The target was the bacterial small ribosomal subunit protein bS6: MFARKYETIVIVNPESGEEGLDRALGRMREALESTGGREVRLEDWGVRRLAYELGKSTKGHYLYMLFLGANTTVVEMERLLQITEPVLKYQTILLEDRVAIEAFDFEAASKELSVMGRQSQRQEVSA

The starting design was a 64-residue minibinder: GYLEEVRAVKDPKDRLKYNRQTAEIFAAGLEAATSEASKRAREKALRQLAELEKEILREIKAQQ

Predicted complex (target, then binder):
């Protein structure tokens, strides 16, 4: 059985705190559940200064999710994110068009942090 | 896709802002370097958005 591999970056209003992050994450997970998608990895990239404002915000809290799904997964995820108030912006990229699910190494992929995820771990320790 | 979303913004000054916001997210993901596929997709998107920025700026200048 084949799926597509995607990554989605979501920027959340940092003033909404943990509740805003939880709502955004909950919407993404709702889309996965309703479309048969599989979460692979979630990274919290922290609050970052925006080069250009989103609405009236000059900072955004970045979340990153790697997941397997179908185009319908992405459509539903972005639909839910679009109607979620603390979400300032989102962006999804197709990374791989055809992934054999039975051969996919979820454990390895879930532990392979991005450069940004590794940097966030260092900031968490030093902050 | 994202180019169509940017082009759909009617006011060219708002379109410029939207275009730059879109590019910022592609750049953040590129900085993260998650995979070669992500890198290639984001580099392509950034090139396309840079070309679109030039078009929008020409439109703004032509209206002044």
């Amino acid at each position: 059985m084949f799926a597509r591999k995607y990554e989605t970056i979501v920027i959340v209003n940092p003033e909404s705190g943990e509740e805003g992050l939880d709502r955004a994450l909950g919407r993404m997970r709702e889309a996965l559940e309703s479309t048969g998608g599989r979460e692979v990895r979630l990274e919290d990239w922290g609050v970052r200064r925006l080069a250009y404002e989103l609405g009236k915000s000059t900072k955004g809290h970045y979340l990153y999710m790697l997941f397997l799904g179908a185009n319908t997964t992405v459509v539903e995820m972005e639909r839910l994110l679009q109607i979620t108030e603390p979400v300032l912006k989102y962006q999804t990229i197709l990374l791989e068009d055809r992934v054999a699910i039975e051969a996919f190494d979820f454990e390895a992929a879930s532990k392979e942090l991005s450069v940004m995820g590794r940097q966030s771990q260092r900031q968490e320790v030093s902050a | 896709g994202y180019l169509e979303e940017v082009r759909a913004v009617k006011d060219p000054k708002d379109r410029l802002k939207y275009n730059r916001q879109t590019a910022e997210i592609f750049a953040a993901g590129l900085e993260a370097a998650t995979s070669e596929a992500s890198k290639r997709a984001r580099e392509k998107a950034l090139r396309q958005l840079a070309e679109l920025e030039k078009e929008i700026l020409r439109e703004i200048k032509a209206q002044q």

The site lay across the target's β-strands and neighboring loops. The binder's second helix rested on target residues I9, I11, W45, Y62, K89, Q91 and I93, and ran alongside the loop from L50 to L54. Its third helix reached the target's E7.

Every structure and binding effect here was computed, so experiments might tell a different story. Each mutant changed one binder residue and was compared with the reference, meaning the best design up to that point.

## Mutant 1: E24→Q

The binder's E24, in helix 2, lay against the target's L50 and A51 and hydrogen-bonded to the backbone of A51 and Y52. With glutamine there, predicted affinity was much higher, and this mutant became the reference.

Q24 kept the backbone bonds and packed on L50 and Y52, while the binder's I25 gained contact with the target's Y90. A neutral amide probably suited this loop because it can donate hydrogen bonds as well as accept them, and costs less to bury than a charge.

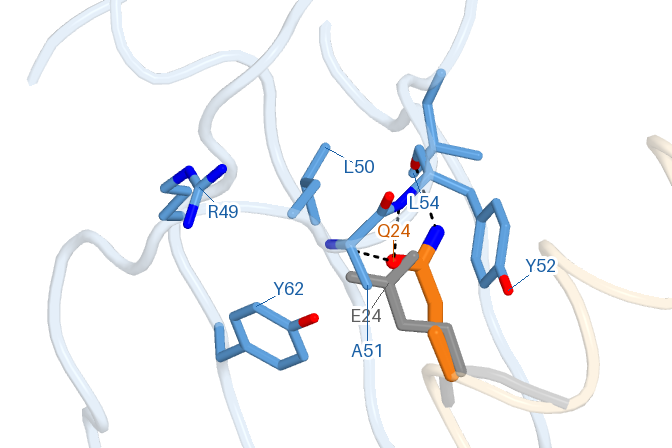
E24→Q beside target residues L50, A51 and Y52, with the old side chain in gray, the new one in orange and the target's residues in blue. Each close-up shows one of several predicted models, with close polar atoms joined by dashes; the discussion ignores those that don't recur across predictions.

## Mutant 2: A37→E

In helix 3, the binder's A37 only grazed the target's L95. Glutamate left predicted binding essentially unchanged, and the reference stayed.

E37 packed on L95 and formed a salt bridge with the target's K5, but also sat near its negatively charged E96. Attraction and repulsion may have canceled.

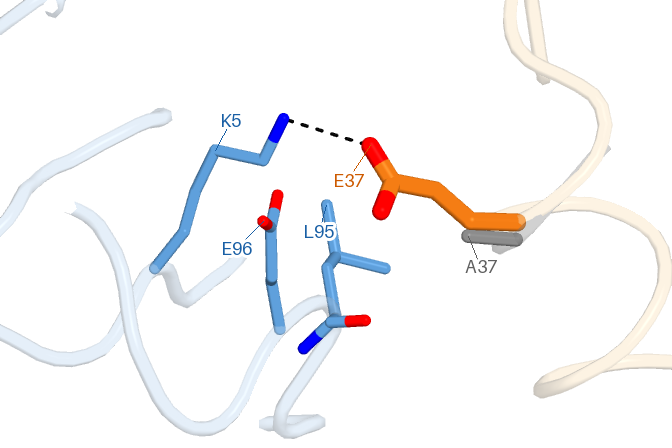
A37→E with target residues K5, L95 and E96.

## Mutant 3: Q24→N

Asparagine shortened the binder's Q24, which had been bonding to the backbone of the target's A51 and Y52. By the model, this mutant was far less likely to bind.

It could not be placed reliably on the target, so there were no contacts to interpret. Perhaps the amide, on a chain one carbon shorter, could no longer reach the loop.

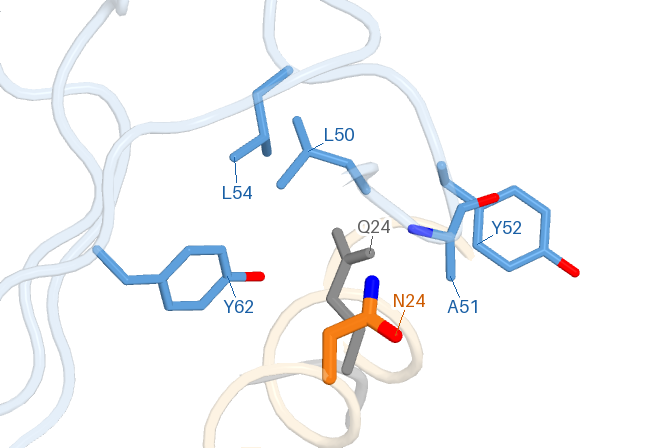
Q24→N with target residues L50, A51, Y52, L54 and Y62.

## Mutant 4: Q21→I

The binder's Q21, in helix 2, hydrogen-bonded to the backbone of the target's E53 and leaned on L54 and K89. Predicted affinity was lower with isoleucine.

I21 packed on L50, L54 and K89 but could not make the backbone bond, and the binder's Q24 lost its hold on the target's Y52. New contacts from the binder's K17, Y18 and R20 apparently did not compensate.

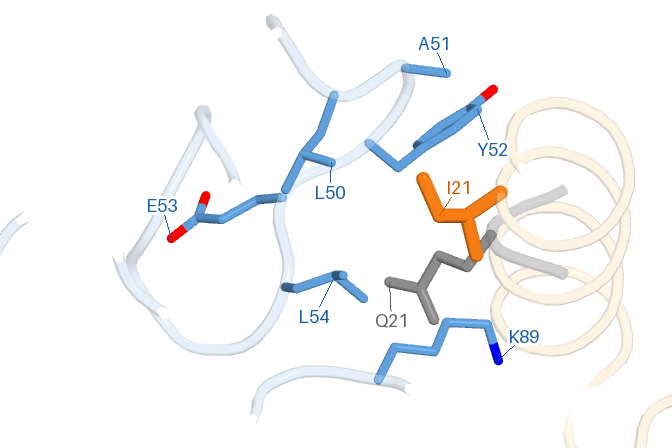
Q21→I with the target's L50 to L54 loop and K89.

## Mutant 5: A28→M

Methionine replaced the small A28 of helix 2, which sat against the target's Y62. Predicted binding was sharply reduced.

M28 reached the target's W45, R48, Y62 and M116, yet the binder's Q21 and Q24 lost their backbone bonds to E53 and Y52, respectively. The extra bulk probably pushed the helix off its fit with the loop.

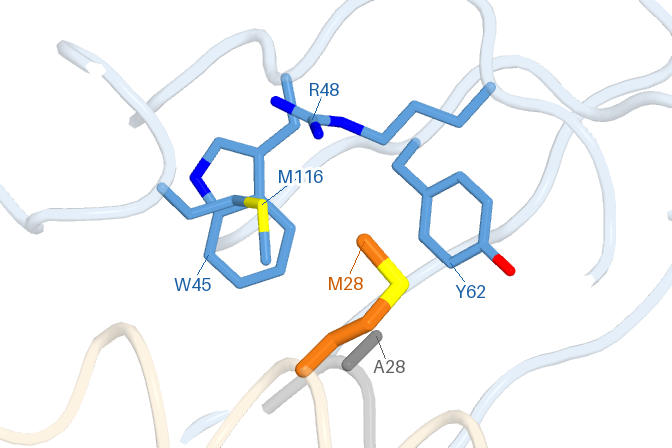
A28→M among target residues W45, R48, Y62 and M116.

## Mutant 6: Q21→K

Lysine took the place of the binder's Q21, the partner of the target's E53 backbone, L54 and K89. The model rated this mutant less likely to bind.

K21 touched only L54. As with isoleucine, the missing backbone bond was a likely cause, and a positive charge near the target's K89 may have added to the cost.

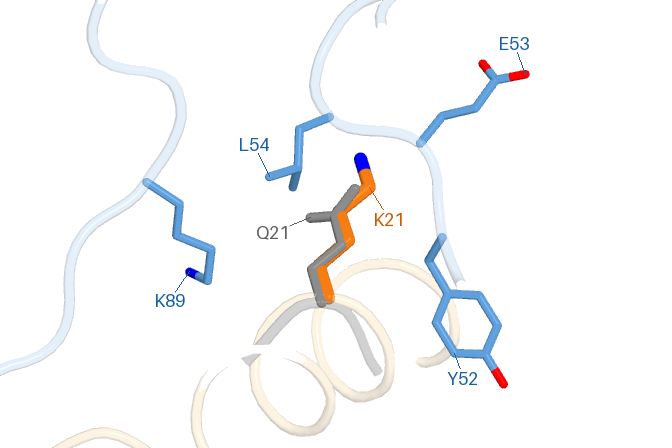
Q21→K with target residues Y52, E53, L54 and K89.

## Mutant 7: R42→N

The binder's R42, in helix 3, formed a salt bridge with the target's E7 and packed on I93. Asparagine improved predicted binding, so this mutant, which also carried Q24, became the reference.

N42 hydrogen-bonded to E7, and the binder's T22 gained packing against the target's Q91. A compact polar residue may have satisfied E7 without the cost of fitting and immobilizing a long arginine.

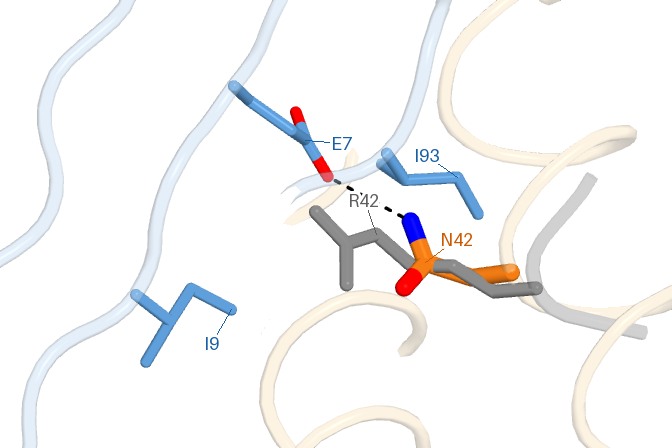
R42→N with target residues E7, I9 and I93.

## Mutant 8: A37→E

Glutamate was tried again at the binder's A37, still in faint contact with the target's L95, now with N42 present. Predicted affinity stayed about level, and the mutation was not kept.

Once more, E37 paired with the target's K5 while lying close to E96. In neither background did the added salt bridge bring a net gain.

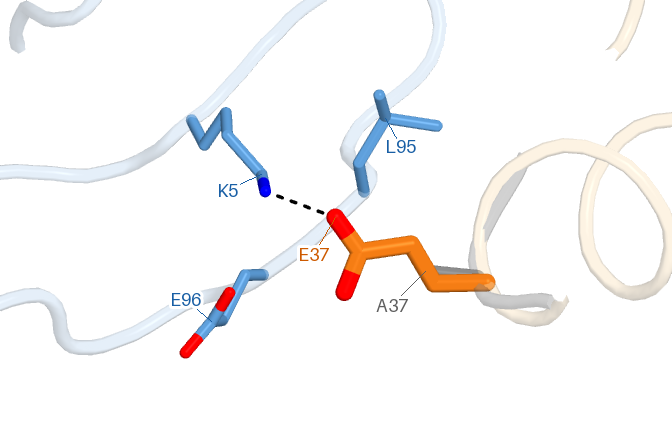
A37→E in the N42 background, with target residues K5, L95 and E96.

## Mutant 9: E5→Q

The binder's E5, in helix 1, hydrogen-bonded to the target's Q91 and sat near the like charge of E78. With glutamine, the design was about as likely to bind, by the model, and the reference kept E5.

Q5 preserved the bond to Q91 and removed the charge, which suggested that repulsion from E78 had cost little.

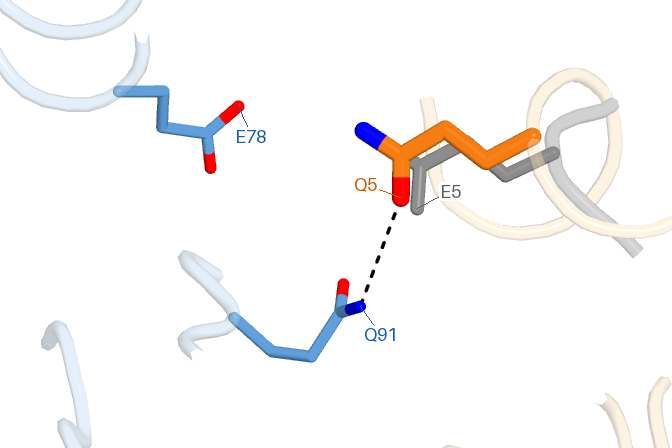
E5→Q with target residues E78 and Q91.

## Mutant 10: E5→I

Next, the binder's E5, with its bond to the target's Q91, was exchanged for isoleucine. Predicted affinity came out far lower.

I5 made no lasting contact with the target, and the binder's T22 stopped packing on Q91. Since glutamate and glutamine both served, the hydrogen bond seemed to matter more than the charge.

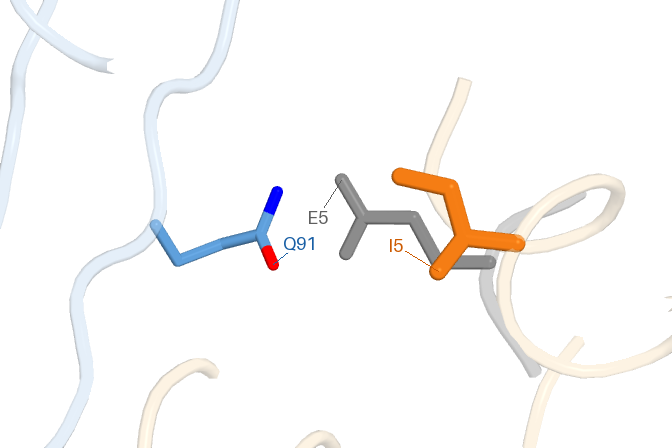
E5→I with target residue Q91.

## Mutant 11: S38→G

In helix 3, the binder's S38 hydrogen-bonded to the target's E7 and touched L95. Removing its side chain greatly reduced predicted binding.

The binder shifted, leaving G38 just brushing the target's E43 and Y64, and its own Q21 lost contact with E53 and L54. The serine hydroxyl had probably helped fix the pose, and glycine may also have loosened the helix.

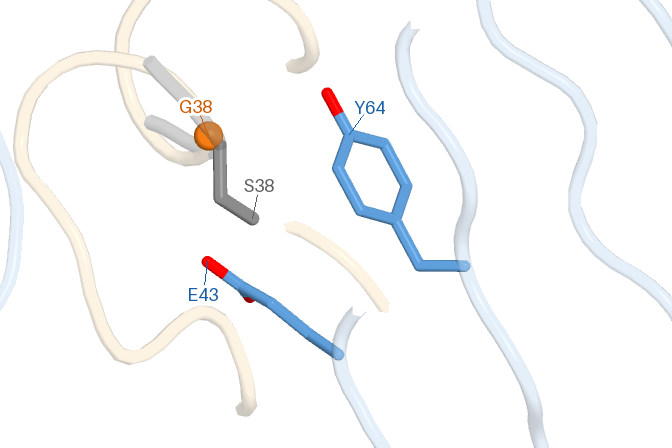
S38→G with target residues E43 and Y64, and the reference binder overlaid on the mutant's pose.

## Mutant 12: Y18→H

The binder's Y18, in helix 2, made only glancing contact with the target's K89. Histidine made no appreciable difference to predicted binding, and tyrosine stayed.

H18 was just as loosely engaged with K89, so neither ring seemed to contribute much.

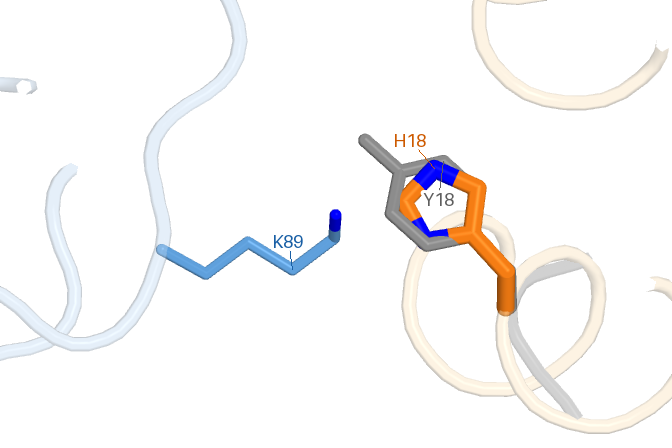
Y18→H with target residue K89.

## Mutant 13: Q24→M

Methionine, similar in length to glutamine, replaced the binder's Q24 and its backbone bonds to the target's A51 and Y52. Predicted affinity was lower.

M24 packed on L50, A51, Y52 and L54 but made neither bond. Taken with glutamate and asparagine, this suggested that the position needed both glutamine's reach and its neutral amide.

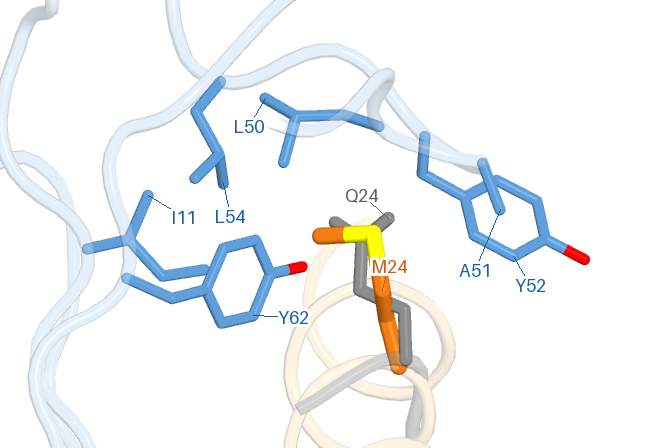
Q24→M with target residues I11, L50, A51, Y52, L54 and Y62.

## Mutant 14: T22→W

In the reference, T22 of helix 2 hydrogen-bonded to the target's K89 and packed on Q91. Tryptophan made the design much less likely to bind, according to the model.

W22 lay against both residues without the hydrogen bond, and the binder's Q21 no longer packed on K89. The large ring probably crowded a spot suited to a small hydroxyl.

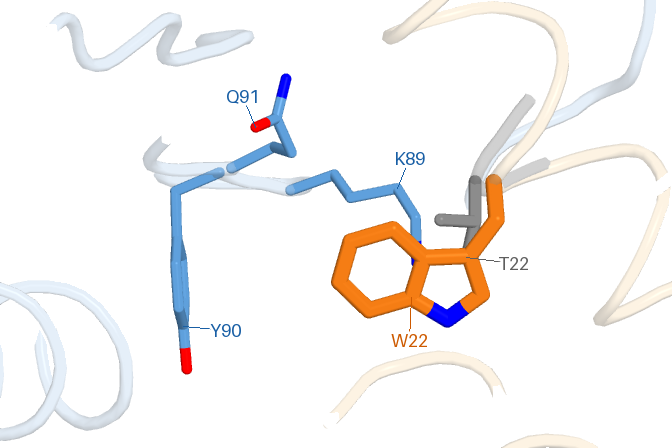
T22→W with target residues K89, Y90 and Q91.

## Mutant 15: N42→M

The binder's N42, hydrogen-bonded to the target's E7, was changed to methionine. Predicted binding fell steeply.

M42 packed on E7, I9, W45 and Y64 in a shifted pose, where the binder's Q21 had lost the target's E53 and L54. Arginine and asparagine had both offered E7 a polar partner, and its absence may have let the binder slide.

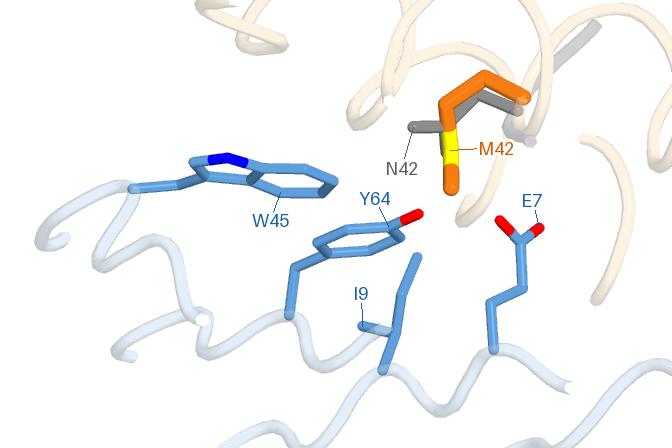
N42→M with target residues E7, I9, W45 and Y64, and the reference binder overlaid on the mutant's pose.

## Mutant 16: S38→Y

Tyrosine put a larger hydroxyl-bearing side chain in place of the binder's S38, which contacted the target's E7 and L95. The result was a much lower predicted affinity.

Y38 packed on L66 and L95 but did not bond to E7, and the binder's E31 lost its packing on the target's M116. Glycine had given up the E7 bond too, so a hydroxyl close to the helix was probably what counted.

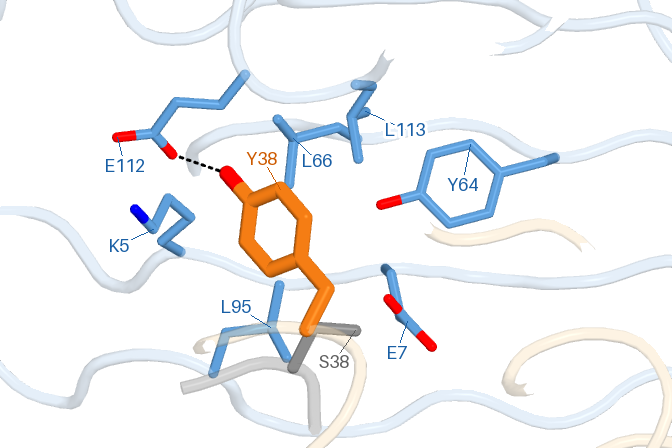
S38→Y with target residues including E7, Y64, L66 and L95.

## Mutant 17: A41→G

The methyl group of the binder's A41, in helix 3, rested on the target's I93. With glycine, the model found binding far less likely.

No dependable pose emerged, so the cause was uncertain. Glycine could have both removed a snug hydrophobic contact and destabilized the helix.

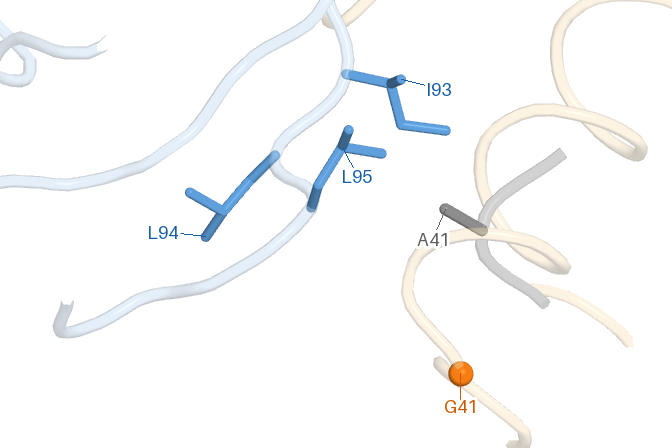
A41→G with target residues I93, L94 and L95, and the mutant overlaid on the reference pose.

## Mutant 18: Q21→W

Tryptophan was placed at the binder's Q21, which bonded to the target's E53 backbone and touched L54 and K89. Predicted binding was strongly reduced.

W21 packed on L54, L88 and K89, and the binder's Y18 engaged K89, but Q24 stopped packing on the target's Y52. Every replacement at position 21 had lost the E53 bond, and here bulk probably deepened the penalty.

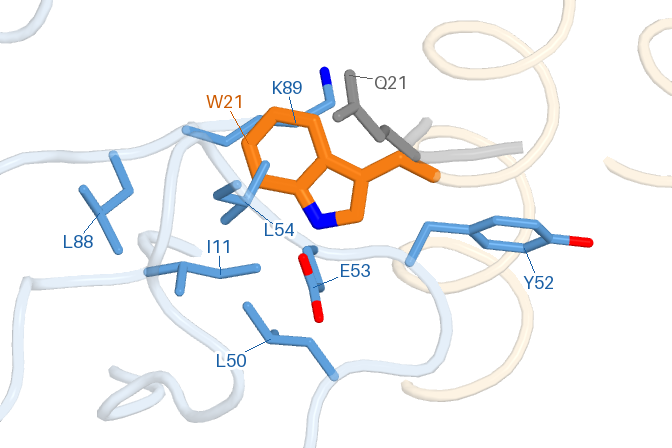
Q21→W with target residues including Y52, E53, L54, L88 and K89.

## Mutant 19: A37→Y

The binder's A37, at the fringe of the target's L95, became tyrosine. Predicted affinity was far lower.

Y37 packed on the target's L95 and E96, and these contacts did not explain the drop. Flexible glutamate had been tolerated, so a rigid ring may have been harder to accommodate.

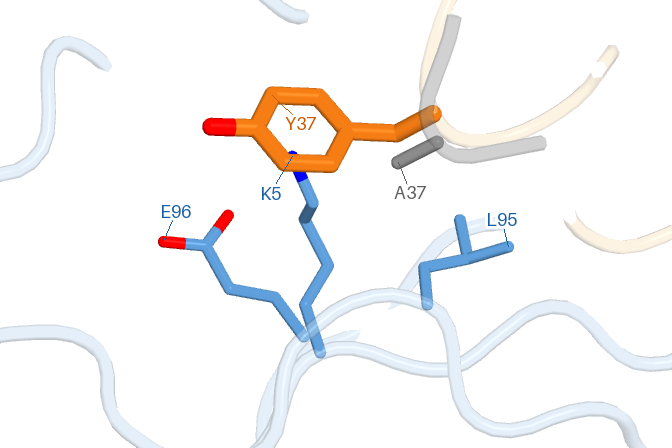
A37→Y with target residues K5, L95 and E96.

## What the predictions favored

The best design was mutant 7, carrying E24→Q and R42→N: GYLEEVRAVKDPKDRLKYNRQTAQIFAAGLEAATSEASKRANEKALRQLAELEKEILREIKAQQ

Its interface was modeled with confidence, and its predicted affinity was much higher than that of the starting design.

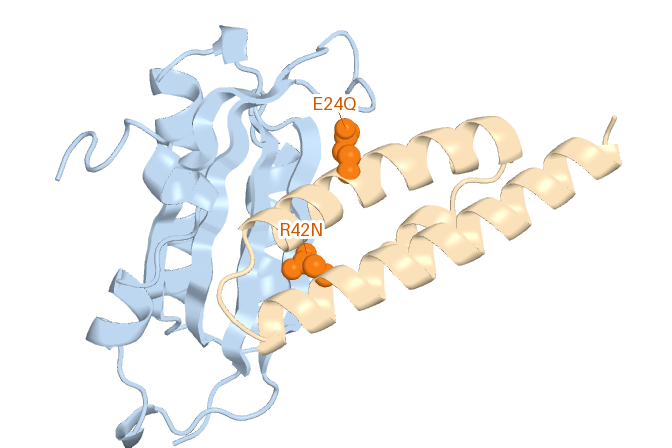
The final complex, with the target in pale blue, the binder in pale orange and the side chains that differ from the start as orange spheres.

The predictions favored well-placed polar groups around a closely fitted hydrophobic center. Along the target's A51 to E53 backbone, they preferred glutamine at binder positions 21 and 24. At the target's E7, they preferred short hydrogen-bonding residues, S38 and N42. The target's K89 was best met by the small T22, and its Q91 by either glutamate or glutamine at binder position 5.

In the center, alanine suited binder positions 28 and 41, facing the target's Y62 and I93. The binder's I25, F26 and A32 covered the target's I9, I11, I93 and W45, and its E31 paired with R48, though these positions were never varied. At the edges, histidine at 18 and glutamate at 37 were tolerated without benefit.

The changes to avoid, by these predictions, were trading a hydrogen bond for more hydrophobic contact, shortening Q24, putting glycine at 38 or 41, and adding bulky side chains at 21, 22, 28, 37 or 38.